# Study Guide: A Minibinder Against Acylphosphatase

The target is an acylphosphatase from Pasteurellaceae, and the binder is a 94-residue minibinder.

Target sequence: MTKQFFIYGRVQGVGFRYFTWKEAKKLGIKGFVRNRDDGSVEAIAQGSEEQLESFEQWLRLGPVTANVERVIVNAHKEISDEDFSVIRD

Starting binder sequence: EEESEEELEREMERLLAEMFERYDDEVVEEFIDLAIDVMEEMEDFDFEDEEEREEKAEEKAKELIKQFSKHYDIDPEEFMRLLRLMLKEDALLQ

Modelled complex:
């Protein structure tokens, strides 16, 4: 199962991608996280339904350094990533 | 085990919050990106024991701080403390 997440709020410049990377590794999720030009964060995550539900719940709370205001969730095509990566730029 | 991970994460979050107040966001974010590179490199090594892993982690941490300090006016002890926390937590996730 693969989902796309768009995370809005004060979510860039606060370490959000790092904490997302840690949580994805803890859950066993594959994919990536990146900053978008509009100030939001995008994550593509592949895992079991249970893994993705836990991931979404975490994303809606975020780390203490961030303020997550909204998360948009979409279905996404399967990815070939073997791990979870933080994308620069 | 879980308590240890929670304690490390809480300490890391506290330290990061202080660093984001003290330094430009760009500086802290760049450091974190470089620290992730170190953690990913560590995952590629096949260590014989925990002592070997800790020695390699300390070596990479010192080099990162040395290089980063050439580019930014930082407190190397504070950044080293953060990096040691990150590497310790990453080892627990392995």
């Amino acid at each position: 199962m693969t989902k796309q997440f768009f995370i809005y709020g004060r979510v860039q410049g606060v370490g959000f991608r790092y904490f997302t990377w840690k949580e994805a590794k803890k859950l066993g999720i594959k994919g990536f996280v990146r900053n978008r030009d509009d100030g939001s964060v995008e994550a593509i995550a592949q895992g079991s339904e249970e893994q993705l539900e836990s991931f979404e719940q975490w994303l809606r709370l975020g780390p203490v350094t961030a303020n997550v205001e909204r998360v948009i969730v979409n279905a996404h095509k399967e990815i070939s990533d073997e791990d979870f990566s933080v994308i620069r730029d | 085990e879980e308590e240890s991970e929670e304690e490390l994460e809480r300490e890391m979050e506290r330290l990061l919050a202080e660093m984001f107040e003290r330094y430009d966001d760009e500086v802290v974010e760049e450091f974190i990106d470089l620290a992730i590179d170190v953690m990913e490199e560590m995952e590629d090594f096949d260590f014989e024991d925990e002592e070997e892993r800790e020695e390699k982690a300390e070596e990479k941490a010192k080099e990162l701080i040395k290089q980063f300090s050439k580019h930014y006016d930082i407190d190397p002890e504070e950044f080293m403390r953060l990096l040691r926390l990150m590497l310790k937590e990453d080892a627990l996730l392995q």

The structures and binding outcomes here are all model predictions, not measurements, and experiments might show something different.

1. Glu13, in the binder's helix 1, packs against the target's Phe19 and Val64, while Leu93 in helix 4 sits only near Lys22 and Lys26. Does combining E13A with L93N cost the starting design, our first incumbent, anything in predicted binding? Yes, binding is predicted to be lost, so the incumbent stays. Ala13 only comes near Val64 and Thr65, and Asn93 only near Lys26. New salt bridges from the binder's Glu5 to Lys26 and Glu9 to Lys22 do not make up for it. Alanine is probably too small to cover Phe19, though the two edits are not separated.

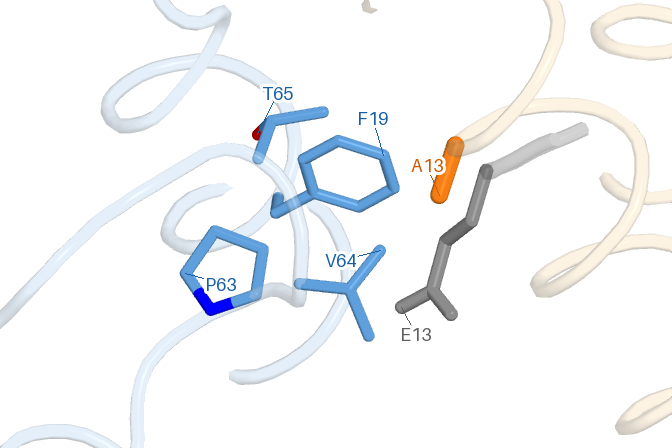
Close-up of E13A, with the old side chain in gray, the new one in orange and the target's Phe19, Pro63, Val64 and Thr65 in blue. The close-ups each come from a single predicted structure, whose polar contacts are dashed; the text goes by what most predictions agree on, which may be fewer bonds.

2. Take position 13 again, where the incumbent's Glu13 lies against the target's Phe19 and Val64. For the E13Q variant, indicate the direction of any change in predicted binding. Upward: binding is predicted to improve, and E13Q is carried forward. Gln13 still packs on Phe19 and Val64, adds Pro63, and its side chain hydrogen-bonds to the backbone of Val64. The binder's Glu9 also gains a salt bridge with Lys22 and packs on Phe19. A likely reason is that glutamine is polar enough to hydrogen-bond but brings no charge to a largely nonpolar patch.

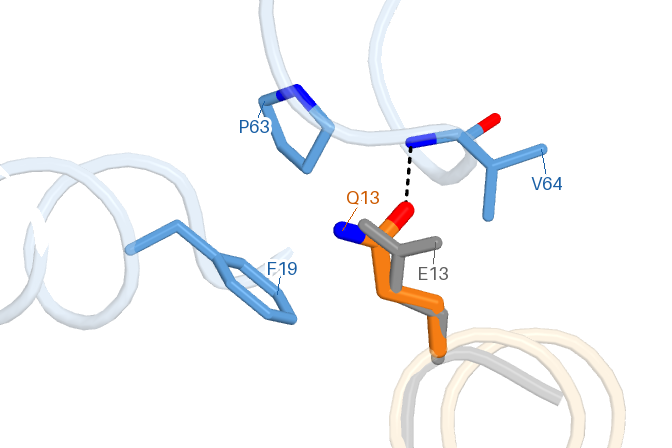
Close-up of E13Q, with the target's Phe19, Pro63 and Val64.

3. In helix 4 of the binder, Glu89 packs on and forms a salt bridge with the target's Lys22, and Asp90 forms one with Lys25. Explain whether the variant with E89L and D90H gains or loses predicted affinity compared with the incumbent. It gains affinity, by prediction, and both edits are carried forward. Leu89 still packs on Lys22, and His90 now packs on Trp21. Elsewhere, Met12 picks up Phe19 as Glu9 lets go of it. Two salt bridges disappear, yet the prediction improves; aromatic contact between His90 and Trp21 may help, but the edits came as a pair.

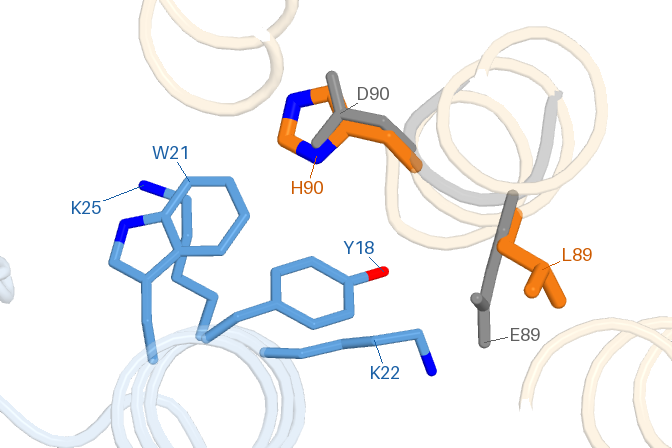
Close-up of E89L and D90H, with the target's Tyr18, Trp21, Lys22 and Lys25.

4. Asp37, in the binder's helix 2, forms a salt bridge with the target's Arg88. How does the D37P variant stack up against the incumbent on predicted binding? Behind it, so the edit is dropped. Pro37 merely sits near Arg88, and two contacts with the target's loop go as well: Phe20 against Gly15, and Glu29's hydrogen bond to the backbone of Val14. Proline has no charge to offer Arg88 and fits poorly inside a helix, which probably explains the loss.

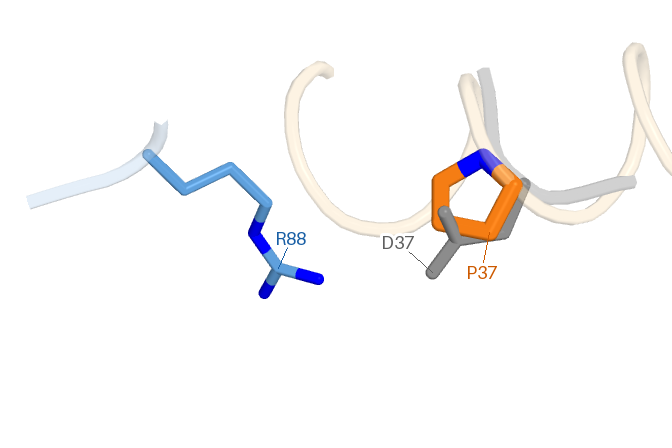
Close-up of D37P, with the target's Arg88.

5. Glu29, also in helix 2, does several jobs: its side chain hydrogen-bonds to the backbone of the target's Gly13, Val14 and Gly15, packs on Gly13, and forms a salt bridge with Arg17. Does E29D, which keeps the charge, cost us anything in predicted binding? Yes, a great deal, and the incumbent stays. Asp29 keeps only Gly13, through packing and a hydrogen bond. Aspartate is one carbon shorter than glutamate, so it probably cannot reach everything glutamate does.

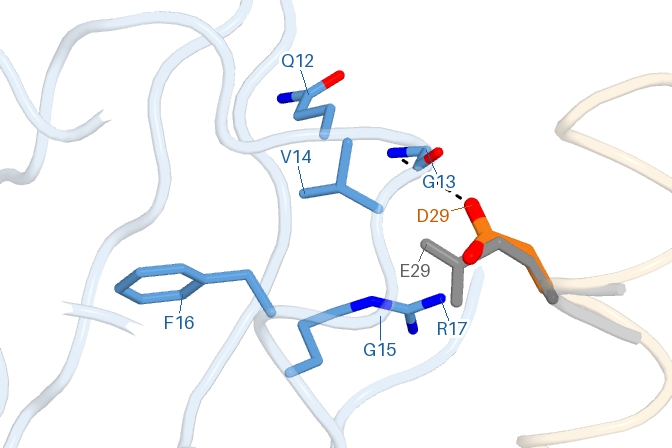
Close-up of E29D, with the target's Gln12, Gly13, Val14, Gly15, Phe16 and Arg17.

6. This step joins E9A, Q13E and L89K. In the incumbent, Glu9 forms a salt bridge with the target's Lys22, Gln13 packs on Phe19, Pro63 and Val64 and hydrogen-bonds to Val64's backbone, and Leu89 packs on Lys22. For this variant, indicate the direction of any change in predicted binding. Sharply downward: binding is predicted to deteriorate, and none of the edits is kept. The model does not settle on a way for this variant to bind, so there are no new contacts to read. One plausible factor is charge, since the edits remove a negative partner of Lys22 and add a lysine nearby.

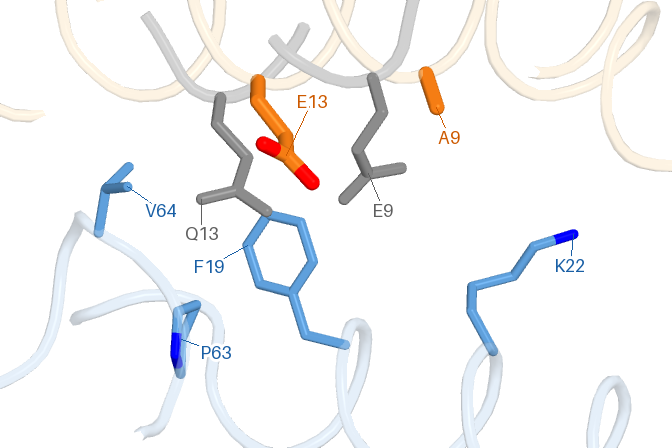
Close-up of E9A and Q13E, with the target's Phe19, Lys22, Pro63 and Val64.

7. Glu43, toward the end of helix 2, forms a salt bridge with the target's Lys25 but also lies close to the like-charged Asp83. Leu89 packs on Lys22. Explain whether the variant with E43L and L89M gains or loses predicted affinity compared with the incumbent. It loses affinity, and by a wide margin, so the incumbent stands. Leu43 has no lasting contact with the target, while Met89 still packs on Lys22. Met12 moves from Phe19 to Lys22. Losing the charge that pairs with Lys25 is the likelier culprit, but the edits were not tried apart.

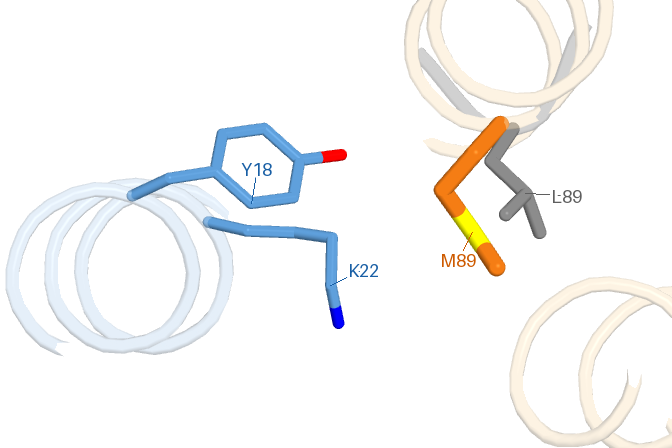
Close-up of L89M, with the target's Tyr18 and Lys22.

8. Consider M12I, A17T and D33W together. Met12 packs on the target's Tyr18 and Phe19, Ala17 only skirts Thr65, and Asp33 packs on Arg88 and hydrogen-bonds to it through its own backbone. How does the variant stack up against the incumbent on predicted binding? Far behind it, and all three edits are dropped. Ile12 keeps Phe19 but not Tyr18, Thr17 is still only near Thr65, and Trp33 packs on Arg88 without the hydrogen bond. Gln13 also loses its bond to Val64's backbone. The contacts cannot divide the blame, though tryptophan does remove a negative charge from beside Arg88.

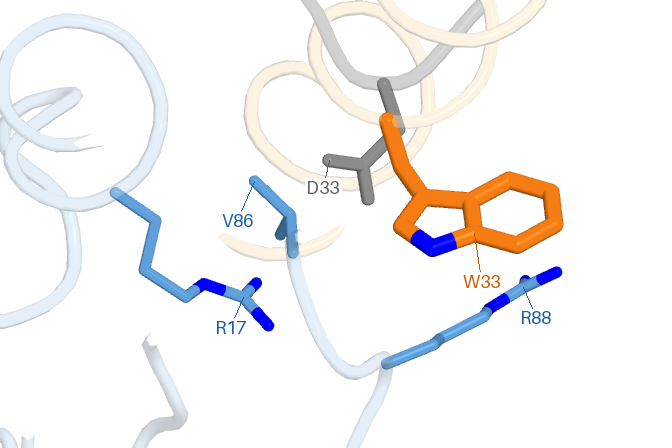
Close-up of D33W, with the target's Arg17, Val86 and Arg88.

9. Glu9 forms a salt bridge with the target's Lys22, and Ala17 lies at the edge of the interface near Thr65. Does pairing E9L with A17D cost us anything in predicted binding? Yes, heavily, and the incumbent stays. Leu9 only comes near Lys22, Asp17 is no closer to Thr65 than alanine was, and Gln13's hydrogen bond to Val64 is gone. Leucine cannot pair with the charge on Lys22, which probably contributes; the share due to A17D is unknown.

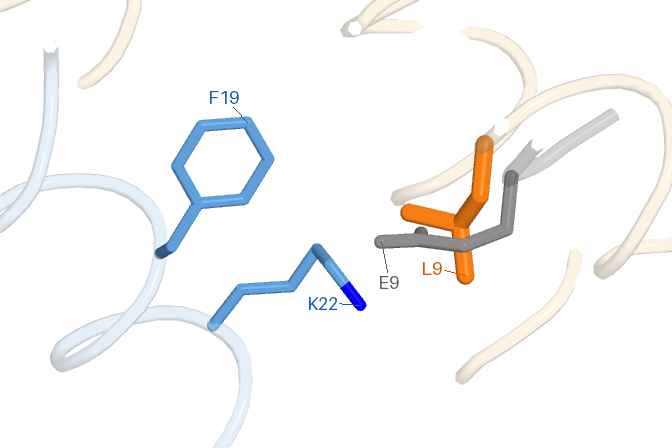
Close-up of E9L, with the target's Phe19 and Lys22.

10. E29D returns, now alongside D37Y. Glu29 holds the loop from Gly13 to Gly15 and pairs with Arg17, and Asp37 pairs with Arg88. For this variant, indicate the direction of any change in predicted binding. Steeply downward, so neither edit is kept. This time Asp29 keeps the salt bridge with Arg17 but loses the loop, the reverse of its earlier appearance. Tyr37 has no stable contact with the target. The shorter acid seems able to serve the loop or Arg17, but not both.

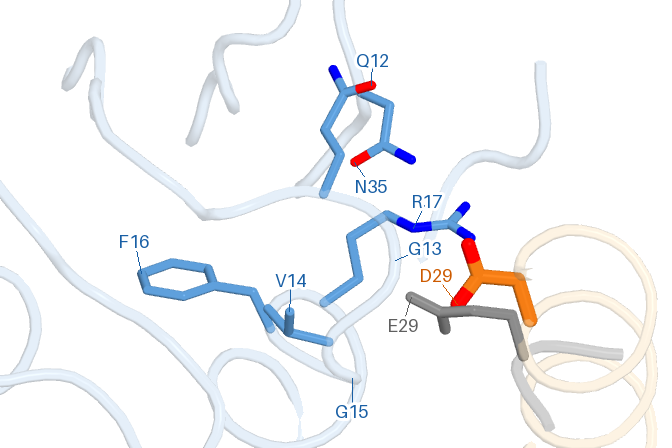
Close-up of E29D in this variant, with the target's Gln12, Gly13, Val14, Gly15, Phe16, Arg17 and Asn35.

11. Ile36, in the middle of helix 2, packs on the target's Tyr18, Trp21 and Val86. Explain whether the I36V variant gains or loses predicted affinity compared with the incumbent. It loses affinity, so isoleucine stays. Val36 packs on Trp21 alone, and a new hydrogen bond from the binder's Glu40 to Trp21 does not compensate. Valine is one carbon smaller, which probably leaves this nonpolar pocket less well filled.

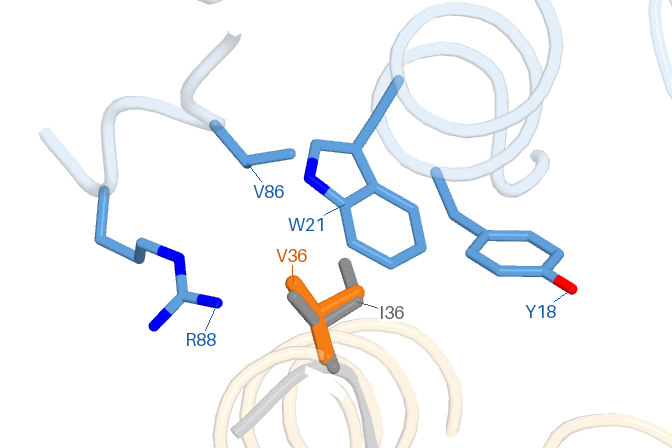
Close-up of I36V, with the target's Tyr18, Trp21, Val86 and Arg88.

12. Three edits arrive at once: E9K, D25G and D33L. Glu9 pairs with the target's Lys22, Asp25 packs on Gly13, and Asp33 packs on Arg88 with a hydrogen bond from its backbone. How does the variant stack up against the incumbent on predicted binding? Far behind it, and the incumbent is unchanged. The model gives no dependable placement, so contacts cannot explain the result. Charge offers a tentative reason: E9K would set a lysine against Lys22.

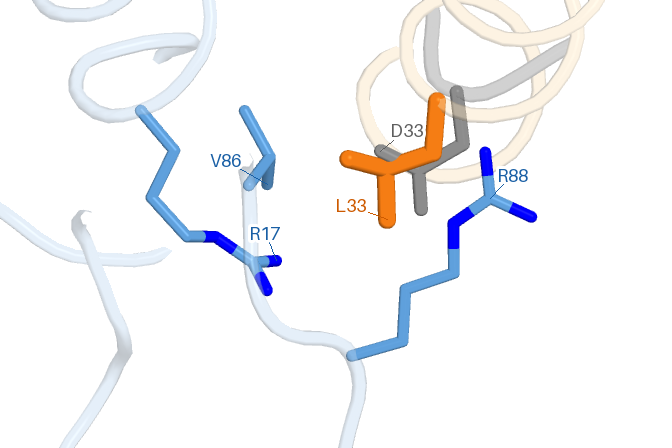
Close-up of D33L, with the target's Arg17, Val86 and Arg88.

13. Back to Glu29, with its hydrogen bonds to the loop and its salt bridge with the target's Arg17. Does E29F cost us anything in predicted binding? Yes, a large loss, and glutamate stays. No reliable bound arrangement emerges for this variant. Phenylalanine's side chain can neither hydrogen-bond to the loop's backbone nor pair with Arg17, which is the likely problem.

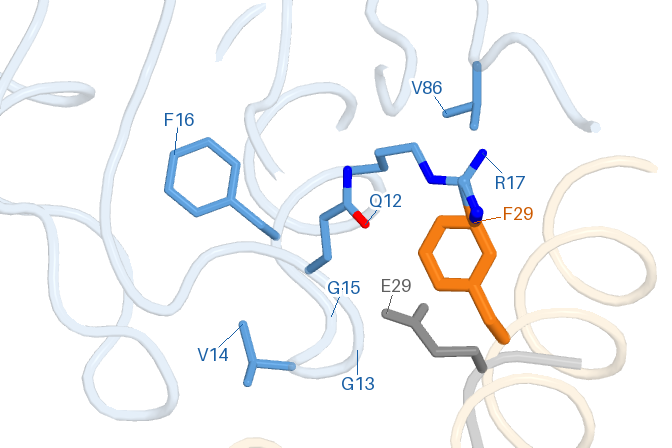
Close-up of E29F, with the target's Gln12, Gly13, Val14, Gly15, Phe16, Arg17 and Val86.

14. Q13I is now combined with E29N. Gln13 packs on the target's Phe19, Pro63 and Val64 and bonds to Val64's backbone, while Glu29 grips the loop and Arg17. For this variant, indicate the direction of any change in predicted binding. Far downward, so both edits are dropped. Ile13 keeps Phe19 and Val64 but not the hydrogen bond, and Asn29 only comes near Arg17. Asparagine is shorter than glutamate and uncharged, so it probably accounts for part of the loss, but Q13I may matter too.

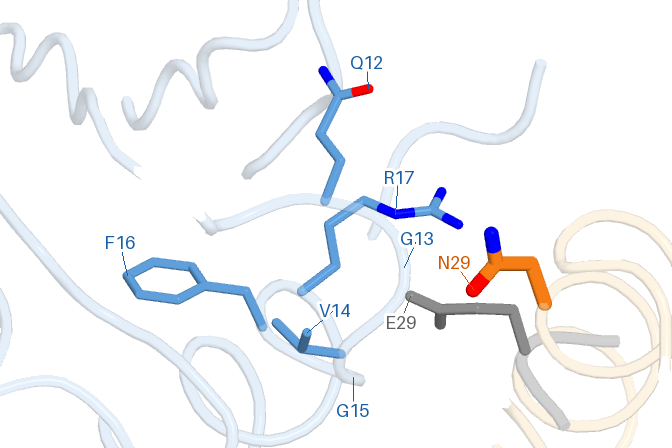
Close-up of E29N, with the target's Gln12, Gly13, Val14, Gly15, Phe16 and Arg17.

15. Leu16, in helix 1, packs on the target's Phe19, and Asp37 forms its salt bridge with Arg88. Explain whether the variant with L16M and D37G gains or loses predicted affinity compared with the incumbent. It loses affinity, and the incumbent stays. Met16 packs on both Tyr18 and Phe19, whereas Gly37 is merely near Arg88. The contacts point toward the missing charge at position 37, without clearing L16M.

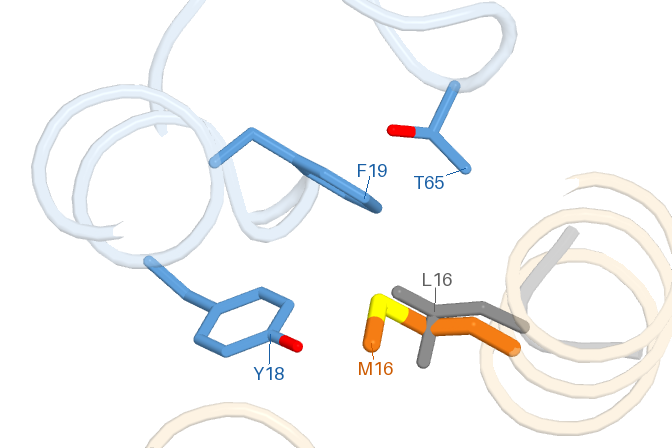
Close-up of L16M, with the target's Tyr18, Phe19 and Thr65.

16. This step makes the edits E9D, D44K and L93I. Glu9 forms a salt bridge with the target's Lys22, Asp44 has no steady contact, and Leu93 packs on Lys26. How does the variant stack up against the incumbent on predicted binding? Ahead of it, and all three edits are carried forward. Asp9 keeps the salt bridge, Lys44 still touches nothing steadily, and Ile93 still packs on Lys26. What changes is elsewhere: Glu5 packs on and pairs with Lys26, and Met12 adds Lys22. The contacts do not show which edit deserves the credit.

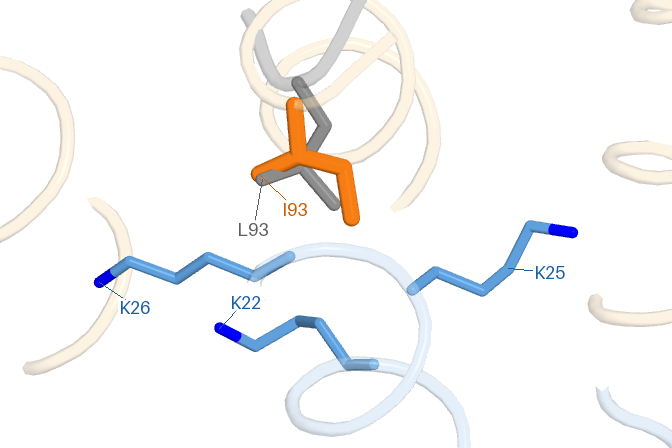
Close-up of L93I, with the target's Lys22, Lys25 and Lys26.

The last variant is the overall best. It carries E9D, E13Q, D44K, E89L, D90H and L93I, and is predicted to bind far better than the starting design.

Final binder sequence: EEESEEELDREMQRLLAEMFERYDDEVVEEFIDLAIDVMEEMEKFDFEDEEEREEKAEEKAKELIKQFSKHYDIDPEEFMRLLRLMLKLHALIQ

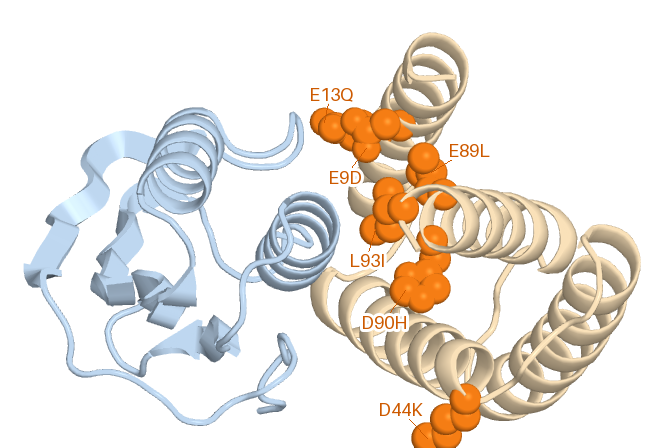
The whole final complex, with the target in pale blue, the binder in pale orange and the side chains that differ from the start as orange spheres.

What does this target want from a binder? The predictions most clearly favor glutamate at position 29, long enough to hold the Gly13 to Gly15 loop and Arg17 together; aspartate and phenylalanine each fail there alone, and asparagine fails in company. Position 13 favors glutamine, which is polar but uncharged, against Phe19, Pro63 and Val64. Position 36 wants the full bulk of isoleucine against Tyr18, Trp21 and Val86.

Acids suit the target's basic residues: aspartate at 37 for Arg88, either acid at 9 for Lys22, and probably glutamate at 43 for Lys25. Yet charge is not everything, since helix 4 does better with Leu89 and His90 than with two acids. Glu5's salt bridge with Lys26 also appears in several losing variants, so it is no guarantee of success.

The predictions advise against shortening Glu29, placing proline at 37, or trimming Ile36. They also caution, less firmly because edits were combined, against removing the acids at 9 and 43 or replacing Asp33 with a large nonpolar residue.